A protein surface that mixes exposed hydrophobic side chains with charges of both signs poses an awkward chemical problem. A binder has to cover the oily parts without stripping water from charged groups that it cannot pair. The target here, small ribosomal subunit protein bS6 from Bacteroidota, presented such a surface to a helical minibinder of 69 residues. All the structures and effects on binding described here came from a structure prediction model, and none was measured in a laboratory.

Target sequence: MSNYEIVFLANPVLSDQQLDETSNKYLDFLKTKKSEVVNFESWGLKKLAYPIQNKTTAFYFLIEIKTEEVSGLSELEILFKRDERVLRWLVTKMDKHAVDYAVSRIKRLKKNKEESKK

Starting binder: GEPAAILRANLGRFVLEFGSSASDESDLPKFLRRFRSEAREMGVSEDEIDEVEAELKEKIKKFFSQENQ

The predicted pose of the binder on its target:
């Protein structure tokens, strides 16, 4: 059983319905590949530090999975590459310590943000 | 060491953080200084920090430039 973090950036011109269709496609695909979706996050529209395909913004999505069959990830990357709605993607293997660090860091960043408002 | 391996496994999050928070490429030096500071807090040696920083820079350039073939 291995943990993976999947991030993809979606075209900023997509409607809310198209964004739902896009994210559901990949969530459903992962379920057919014996992957457990542990977390799904929609970060909304974000400015890009560098334009991608002449776009200066993109919708960010994050999917965390546990899987024993990594072959589904190779198929996922092929699907991302063929999908015109997807601008970029990144798939990262996460061990327990890497996951713990990521969770801890997010909590720390959220706490700092709340403190600075005062 | 193990701290460096943990940091390497998290480079994808740093790429996305830079991409979503920076105005343009000129913010990269400031972002990398913060990255190096965080690596030191984790106990990563200066030699390993240089290596991981180079990896991060390359991932940022690759992710945001042209699509990979």
């Amino acid at each position: 059983m291995s943990n993976y973090e999947i991030v993809f950036l979606a075209n900023p011109v997509l409607s809310d319905q198209q964004l739902d269709e896009t994210s559901n496609k990949y969530l459903d695909f992962l379920k057919t590949k014996k992957s457990e979706v542990v977390n799904f996050e929609s970060w909304g529209l974000k400015k890009l530090a560098y334009p991608i395909q002449n776009k200066t913004t993109a919708f960010y999505f994050l999917i965390e999975i546990k899987t024993e069959e990594v072959s589904g990830l190779s198929e996922l990357e092929i699907l991302f590459k063929r999908d015109e709605r997807v601008l970029r993607w990144l798939v990262t293997k996460m061990d327990k310590h890497a996951v713990d660090y990521a969770v801890s860091r997010i909590k720390r960043l959220k706490k700092n943000k709340e403190e600075s408002k005062k | 060491g193990e701290p460096a391996a943990i940091l390497r496994a998290n480079l994808g999050r740093f790429v996305l953080e830079f991409g979503s928070s920076a105005s343009d490429e000129s913010d990269l030096p400031k972002f990398l200084r913060r990255f190096r500071s965080e690596a030191r807090e984790m106990g990563v040696s200066e030699d390993e920090i240089d290596e991981v920083e180079a990896e991060l820079k390359e991932k940022i350039k690759k992710f945001f430039s042209q699509e990979n073939q």

Each trial made one or more substitutions in the current lead, the best binder up to that point. At first this was the starting design, which the model could not place on the target with confidence.

Trial 1 made E17L in the binder's first helix and gave a poorer predicted binder. The substitution exchanged an acidic side chain for a hydrophobic one, but neither version had a reliable pose, so no contacts could explain the difference. The starting design remained the current lead.

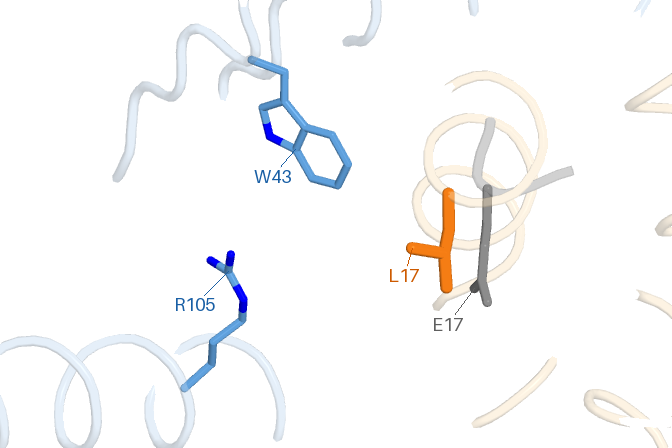
Binder substitution E17L with target W43 and R105, showing the old side chain in gray, the new one in orange and target residues in blue. Throughout, dashed lines are the polar contacts of just the one model drawn; the text follows the consensus of the predictions, so the two can differ.

Trial 2 combined A9S in the first helix with K59L and K61I in the third, and the modelled interface improved. The binder now took up a definite position. Its S9 lay against target M94 and hydrogen-bonded to the backbone of target D95, a role that suits a small side chain with a hydroxyl. Binder L59 only grazed target L90, and I61 made no lasting contact. Replacing the lysines may also have helped the binder's own packing, but the credit could not be divided. All three substitutions were carried forward.

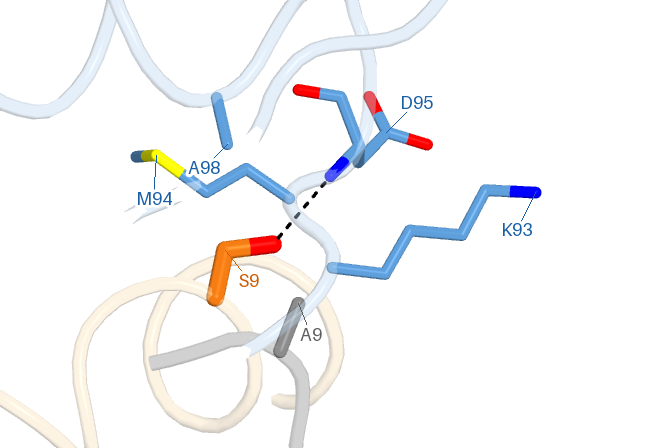
Binder substitution A9S with target K93, M94, D95 and A98.

Trial 3 put L28P into the second helix, and the result was a poorer predicted binder. The leucine had only brushed target Y50, yet with proline the model no longer settled on a pose. Proline lacks a backbone amide hydrogen and restricts the chain's shape, so a disturbed helix seemed a likelier cause than the loss of so light a contact. Leucine stayed.

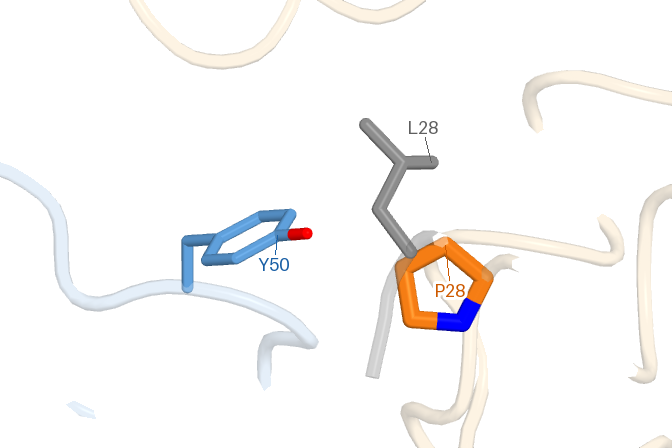
Binder substitution L28P with target Y50.

With R13L in the first helix, trial 4 saw the modelled interface deteriorate. The arginine had formed salt bridges with target E41 and E64 and rested against L62, while its backbone hydrogen-bonded to target E5. The leucine variant could not be placed reliably. Leucine offers nothing to a glutamate, which suggested that this acidic patch needed a positive partner. The current lead kept R13.

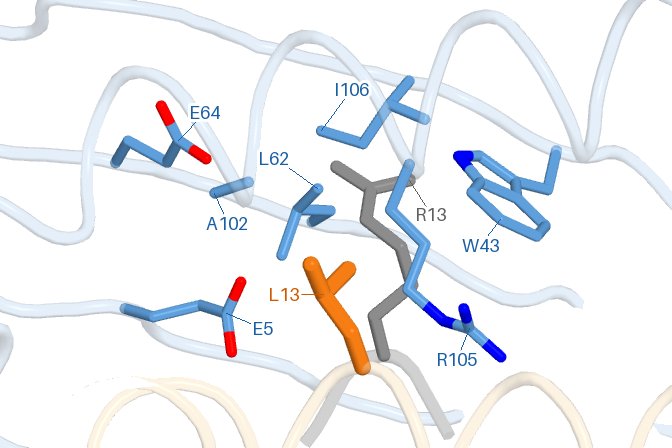
Binder substitution R13L with target residues including E5, W43, L62 and E64.

Trial 5 introduced G19M further along the first helix and produced a far better predicted binder. Glycine had used its backbone to hydrogen-bond with target Y60 and with the backbone of target A49. Methionine preserved those bonds and added a flexible, nonpolar side chain that settled against target L48 and Y60, probably covering surface that glycine had left bare.

Elsewhere, binder Q66 gained contact with target R88 and a hydrogen bond to the backbone of W89, while binder F18 lost its packing against target Y50. G19M joined the current lead.

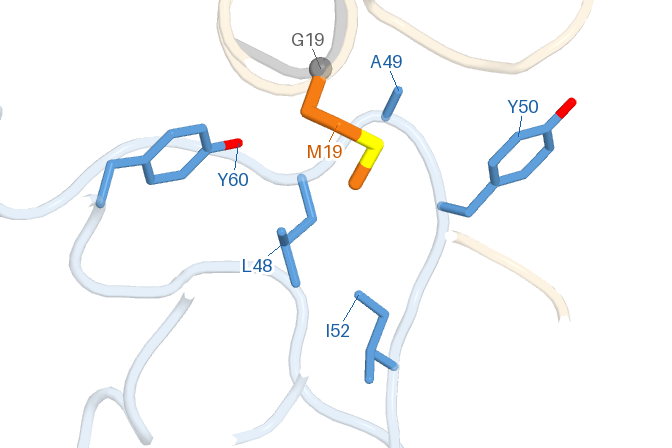
Binder substitution G19M with target L48, A49, Y50, I52 and Y60.

Trial 6 made F64M in the third helix, and the modelled interface improved. Phenylalanine had leaned on target Y50, with a backbone hydrogen bond to target R88. Methionine still lay against Y50, but its backbone now bonded to that tyrosine, and binder M19 gained packing against target A49. A flexible chain may have fitted this corner more easily than a rigid ring. The substitution was kept.

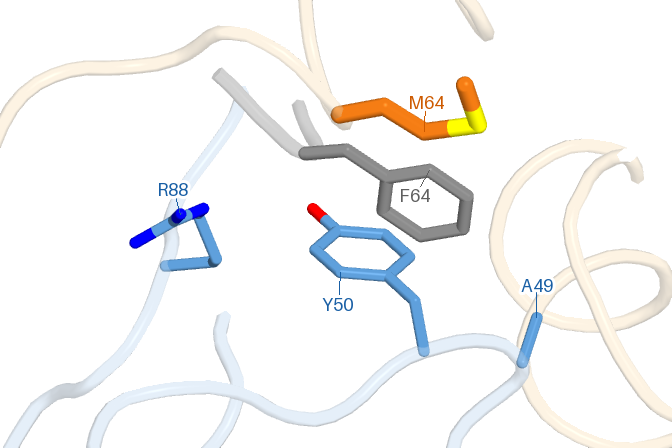
Binder substitution F64M with target A49, Y50 and R88.

Next door, F63T in trial 7 gave a far poorer predicted binder. The phenylalanine had nestled among target L9, R88, W89 and L90, with backbone hydrogen bonds to Y50 and R88. With threonine, the pose became uncertain. This short, polar residue presumably could not fill the largely hydrophobic space that the ring had occupied, and it also favors helices less. F63 was retained.

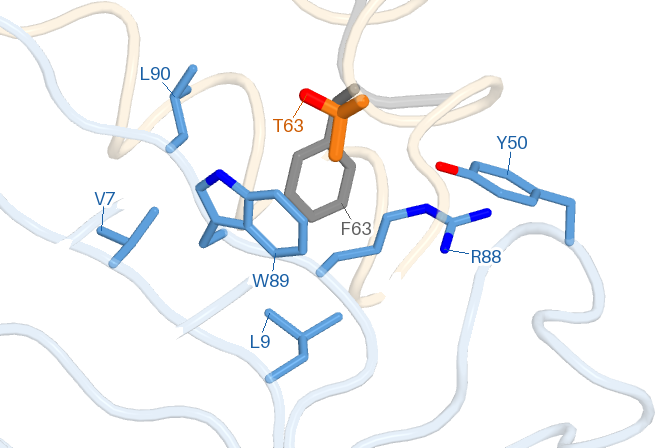
Binder substitution F63T with target V7, L9, Y50, R88, W89 and L90.

Trial 8 tested S20I in the first helix, and the modelled interface deteriorated sharply. Serine had sat against target K46 and Y60, its backbone hydrogen-bonded to the tyrosine, whereas the isoleucine variant had no dependable placement. A bulky side chain that branches close to the backbone may have been too much for this spot. The substitution was dropped.

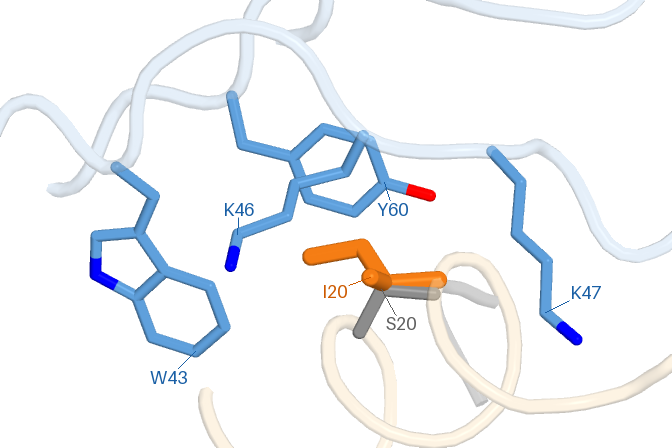
Binder substitution S20I, with the variant laid onto the earlier design's pose, beside target W43, K46, K47 and Y60.

In trial 9, L11F in the first helix yielded a poorer predicted binder. Leucine and phenylalanine each only skimmed target E5, and binder E38 gained a contact with target R105. These contacts did not explain the decline, and the current lead kept L11.

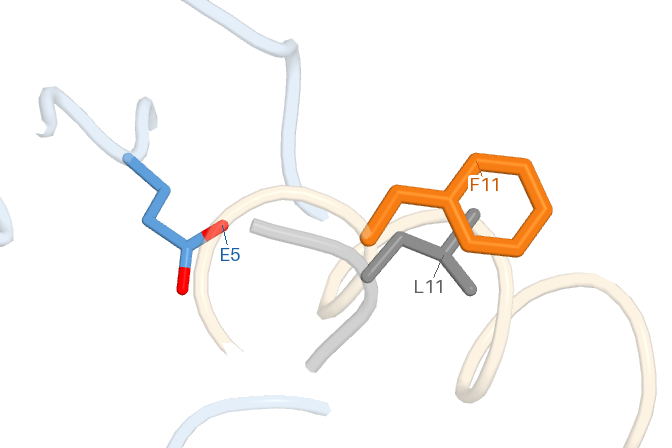
Binder substitution L11F with target E5.

Trial 10 paired F18T with M19T, and the predicted binder was much poorer. Binder F18 had rested on target A49, which T18 hardly reached. T19 kept the backbone hydrogen bonds and added a side-chain bond to target Y60, but gave up methionine's packing against target L48, A49, Y50 and Y60. Binder S20 also lost its contact with target K46.

New contacts elsewhere, including a salt bridge from binder R13 to target E5, did not compensate. Lost hydrophobic coverage was a plausible cause, consistent with trial 5, although neither threonine was tested alone. Both were discarded.

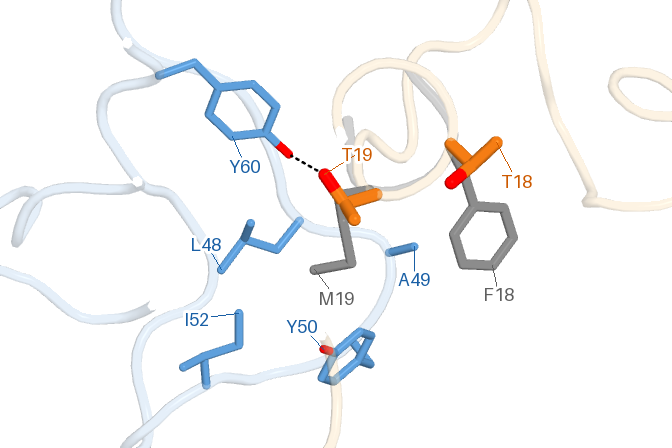
Binder substitutions M19T and F18T with target L48, A49, Y50, I52 and Y60.

R13M and S20D came together in trial 11, where the modelled interface deteriorated greatly. Methionine kept arginine's contacts with target W43 and L62 and lay against R105, removing a close approach of like charges. However, the salt bridges to target E41 and E64 disappeared, as did the backbone bond to E5. Binder D20 made the same contacts as serine. Alongside trial 4, this pointed to the missing arginine, though a cost from the aspartate could not be excluded. Neither substitution was kept.

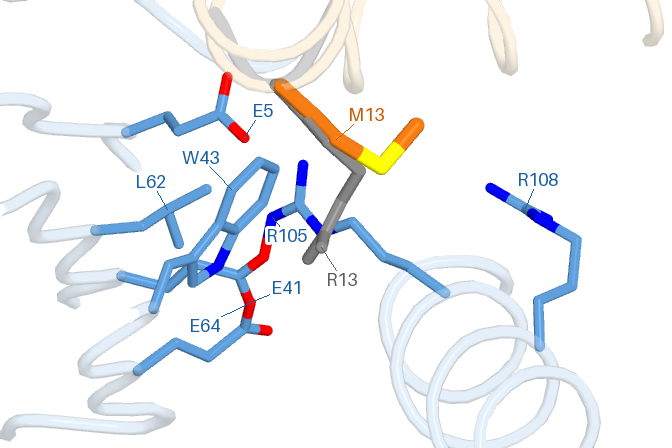
Binder substitution R13M with target E5, E41, W43, L62, E64, R105 and R108.

Trial 12 made E38L in the second helix and S65E in the third, giving a better predicted binder. Neither position touched the target steadily before or after, though binder Q69 gained a hydrogen bond to the backbone of target K81. The benefit may have been indirect, perhaps through helix stability, but the contacts left its source unclear. Both substitutions entered the current lead.

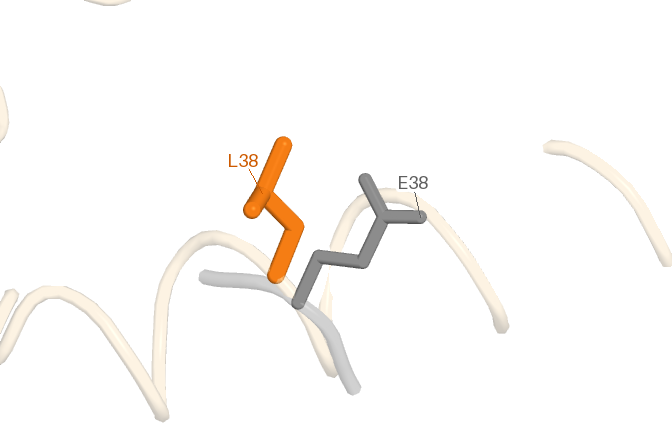
Binder substitution E38L, with no target residue close enough to be drawn.

Trial 13 made E17L in this new background, and the modelled interface was about as good as before. Glutamate and leucine both lay against target W43, suggesting that either could supply some carbon surface to the ring. Hydrogen bonds from binder F63 to target Y50 and from binder Q69 to target K81 were lost without evident net cost. The current lead kept E17.

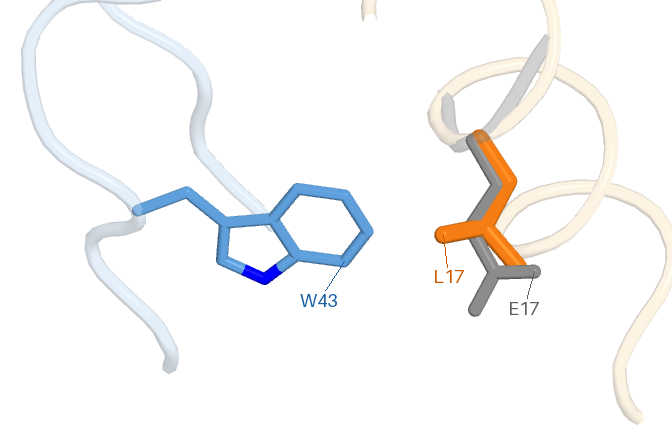
Binder substitution E17L with target W43.

Trial 14 placed Q66D in the loop after the third helix, and the modelled interface deteriorated. Glutamine had lain along target R88 and W89, hydrogen-bonding through its own backbone to R88 and through its side chain to the backbone of W89. Aspartate replaced all this with a salt bridge to R88. Binder N68 also lost its hold on target Q53 and R88, and binder Q69 its bond to target K81. A charge pair was apparently a poor trade for glutamine's reach and its ability to donate hydrogen bonds, and Q66 stayed.

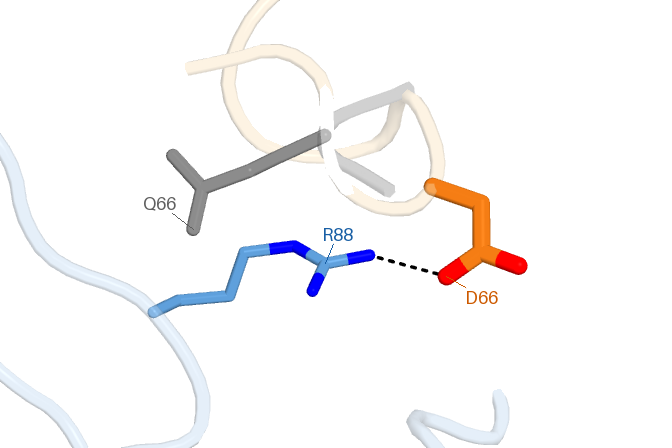
Binder substitution Q66D, with the old binder laid onto the new pose, beside target R88.

In trial 15, E67P in the same loop gave a better predicted binder. Both residues made only glancing contact with target R88, and the hydrogen bonds from binder F63 to target Y50 and from binder Q69 to target K81 disappeared, so the contacts did not account for the gain. Proline may have stiffened the tail in a useful shape. E67P was carried forward.

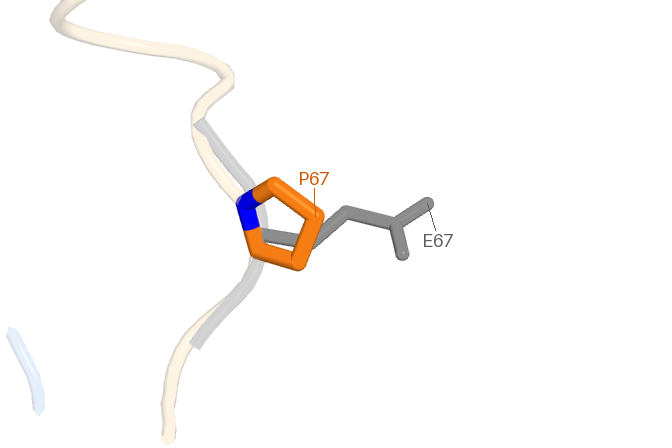
Binder substitution E67P, with no target residue near enough to be shown.

Trial 16 swapped neighbors in the loop after the first helix with S23D and D24S, leaving predicted binding essentially unchanged. Binder S23 had only brushed target K47 and A49, whereas D23 formed salt bridges with target K47 and K117. Position 24 stayed at the fringe of target A49. Salt bridges at an exposed edge often add little because water competes for the charges, which may have applied here. The swap was not adopted.

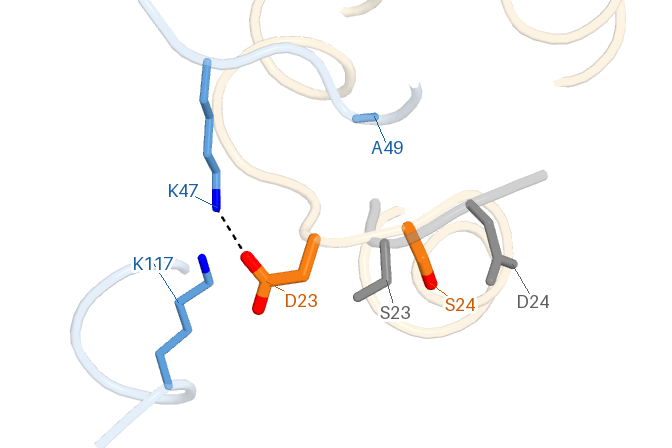
Binder substitutions S23D and D24S with target K47, A49 and K117.

Trial 17 returned to E17L, and the modelled interface held roughly level. Leucine again took over glutamate's contact with target W43, while binder L16 gained a contact with target L62 that brought no clear advantage. The current lead stood.

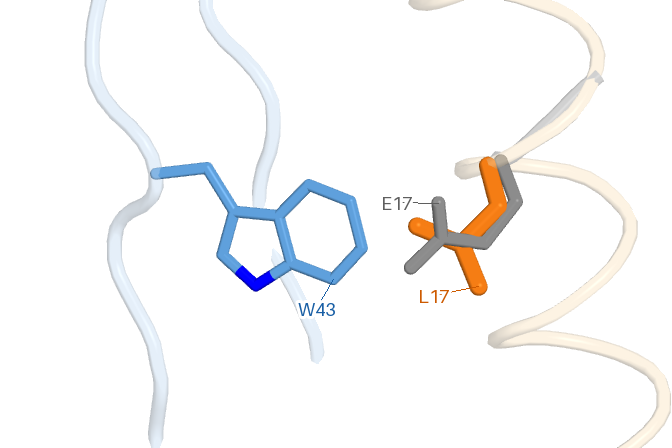
Binder substitution E17L beside target W43.

The best design overall was the one from trial 15, carrying A9S, G19M, E38L, K59L, K61I, F64M, S65E and E67P. It was a far better predicted binder than the starting design, and its interface was modelled with confidence.

Final binder: GEPAAILRSNLGRFVLEFMSSASDESDLPKFLRRFRSLAREMGVSEDEIDEVEAELKELIIKFMEQPNQ

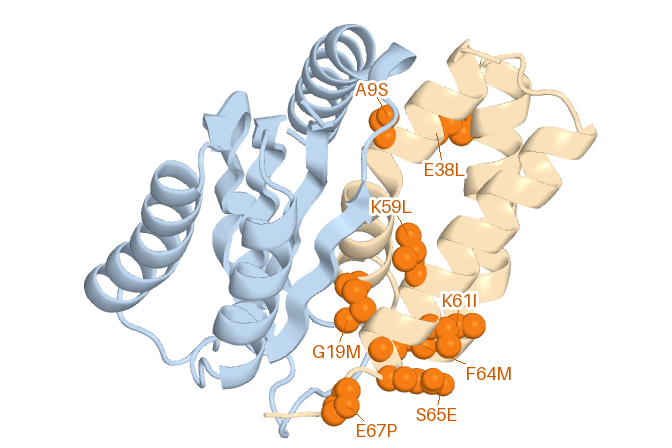
The whole final complex, with the target in pale blue, the binder in pale orange and the side chains that differ from the start as orange spheres.

Against this target, the predictions favored hydrophobic anchors supported by specific polar partners. In the binder's first helix, that meant arginine at 13 facing target E41 and E64, a long nonpolar side chain at 19 covering target L48, A49, Y50 and Y60, and a small serine at 20. In the third helix and tail, they favored an aromatic ring at 63 among target L9, R88, W89 and L90, a flexible methionine at 64 against Y50, and glutamine at 66 bonding to W89, followed by proline. Binder S9 beside target M94 and D95, and binder L59 on target L90 and T92, extended the interface, though neither was tested alone.

The predictions argued against removing the charge at binder position 13, adding branched bulk at 20, shrinking the hydrophobic anchors to threonine, enlarging 11 to phenylalanine or putting proline in the helix at 28. They gave no reward for leucine at 17, or for the new salt bridges from the loops, least of all when one displaced existing packing and hydrogen bonds.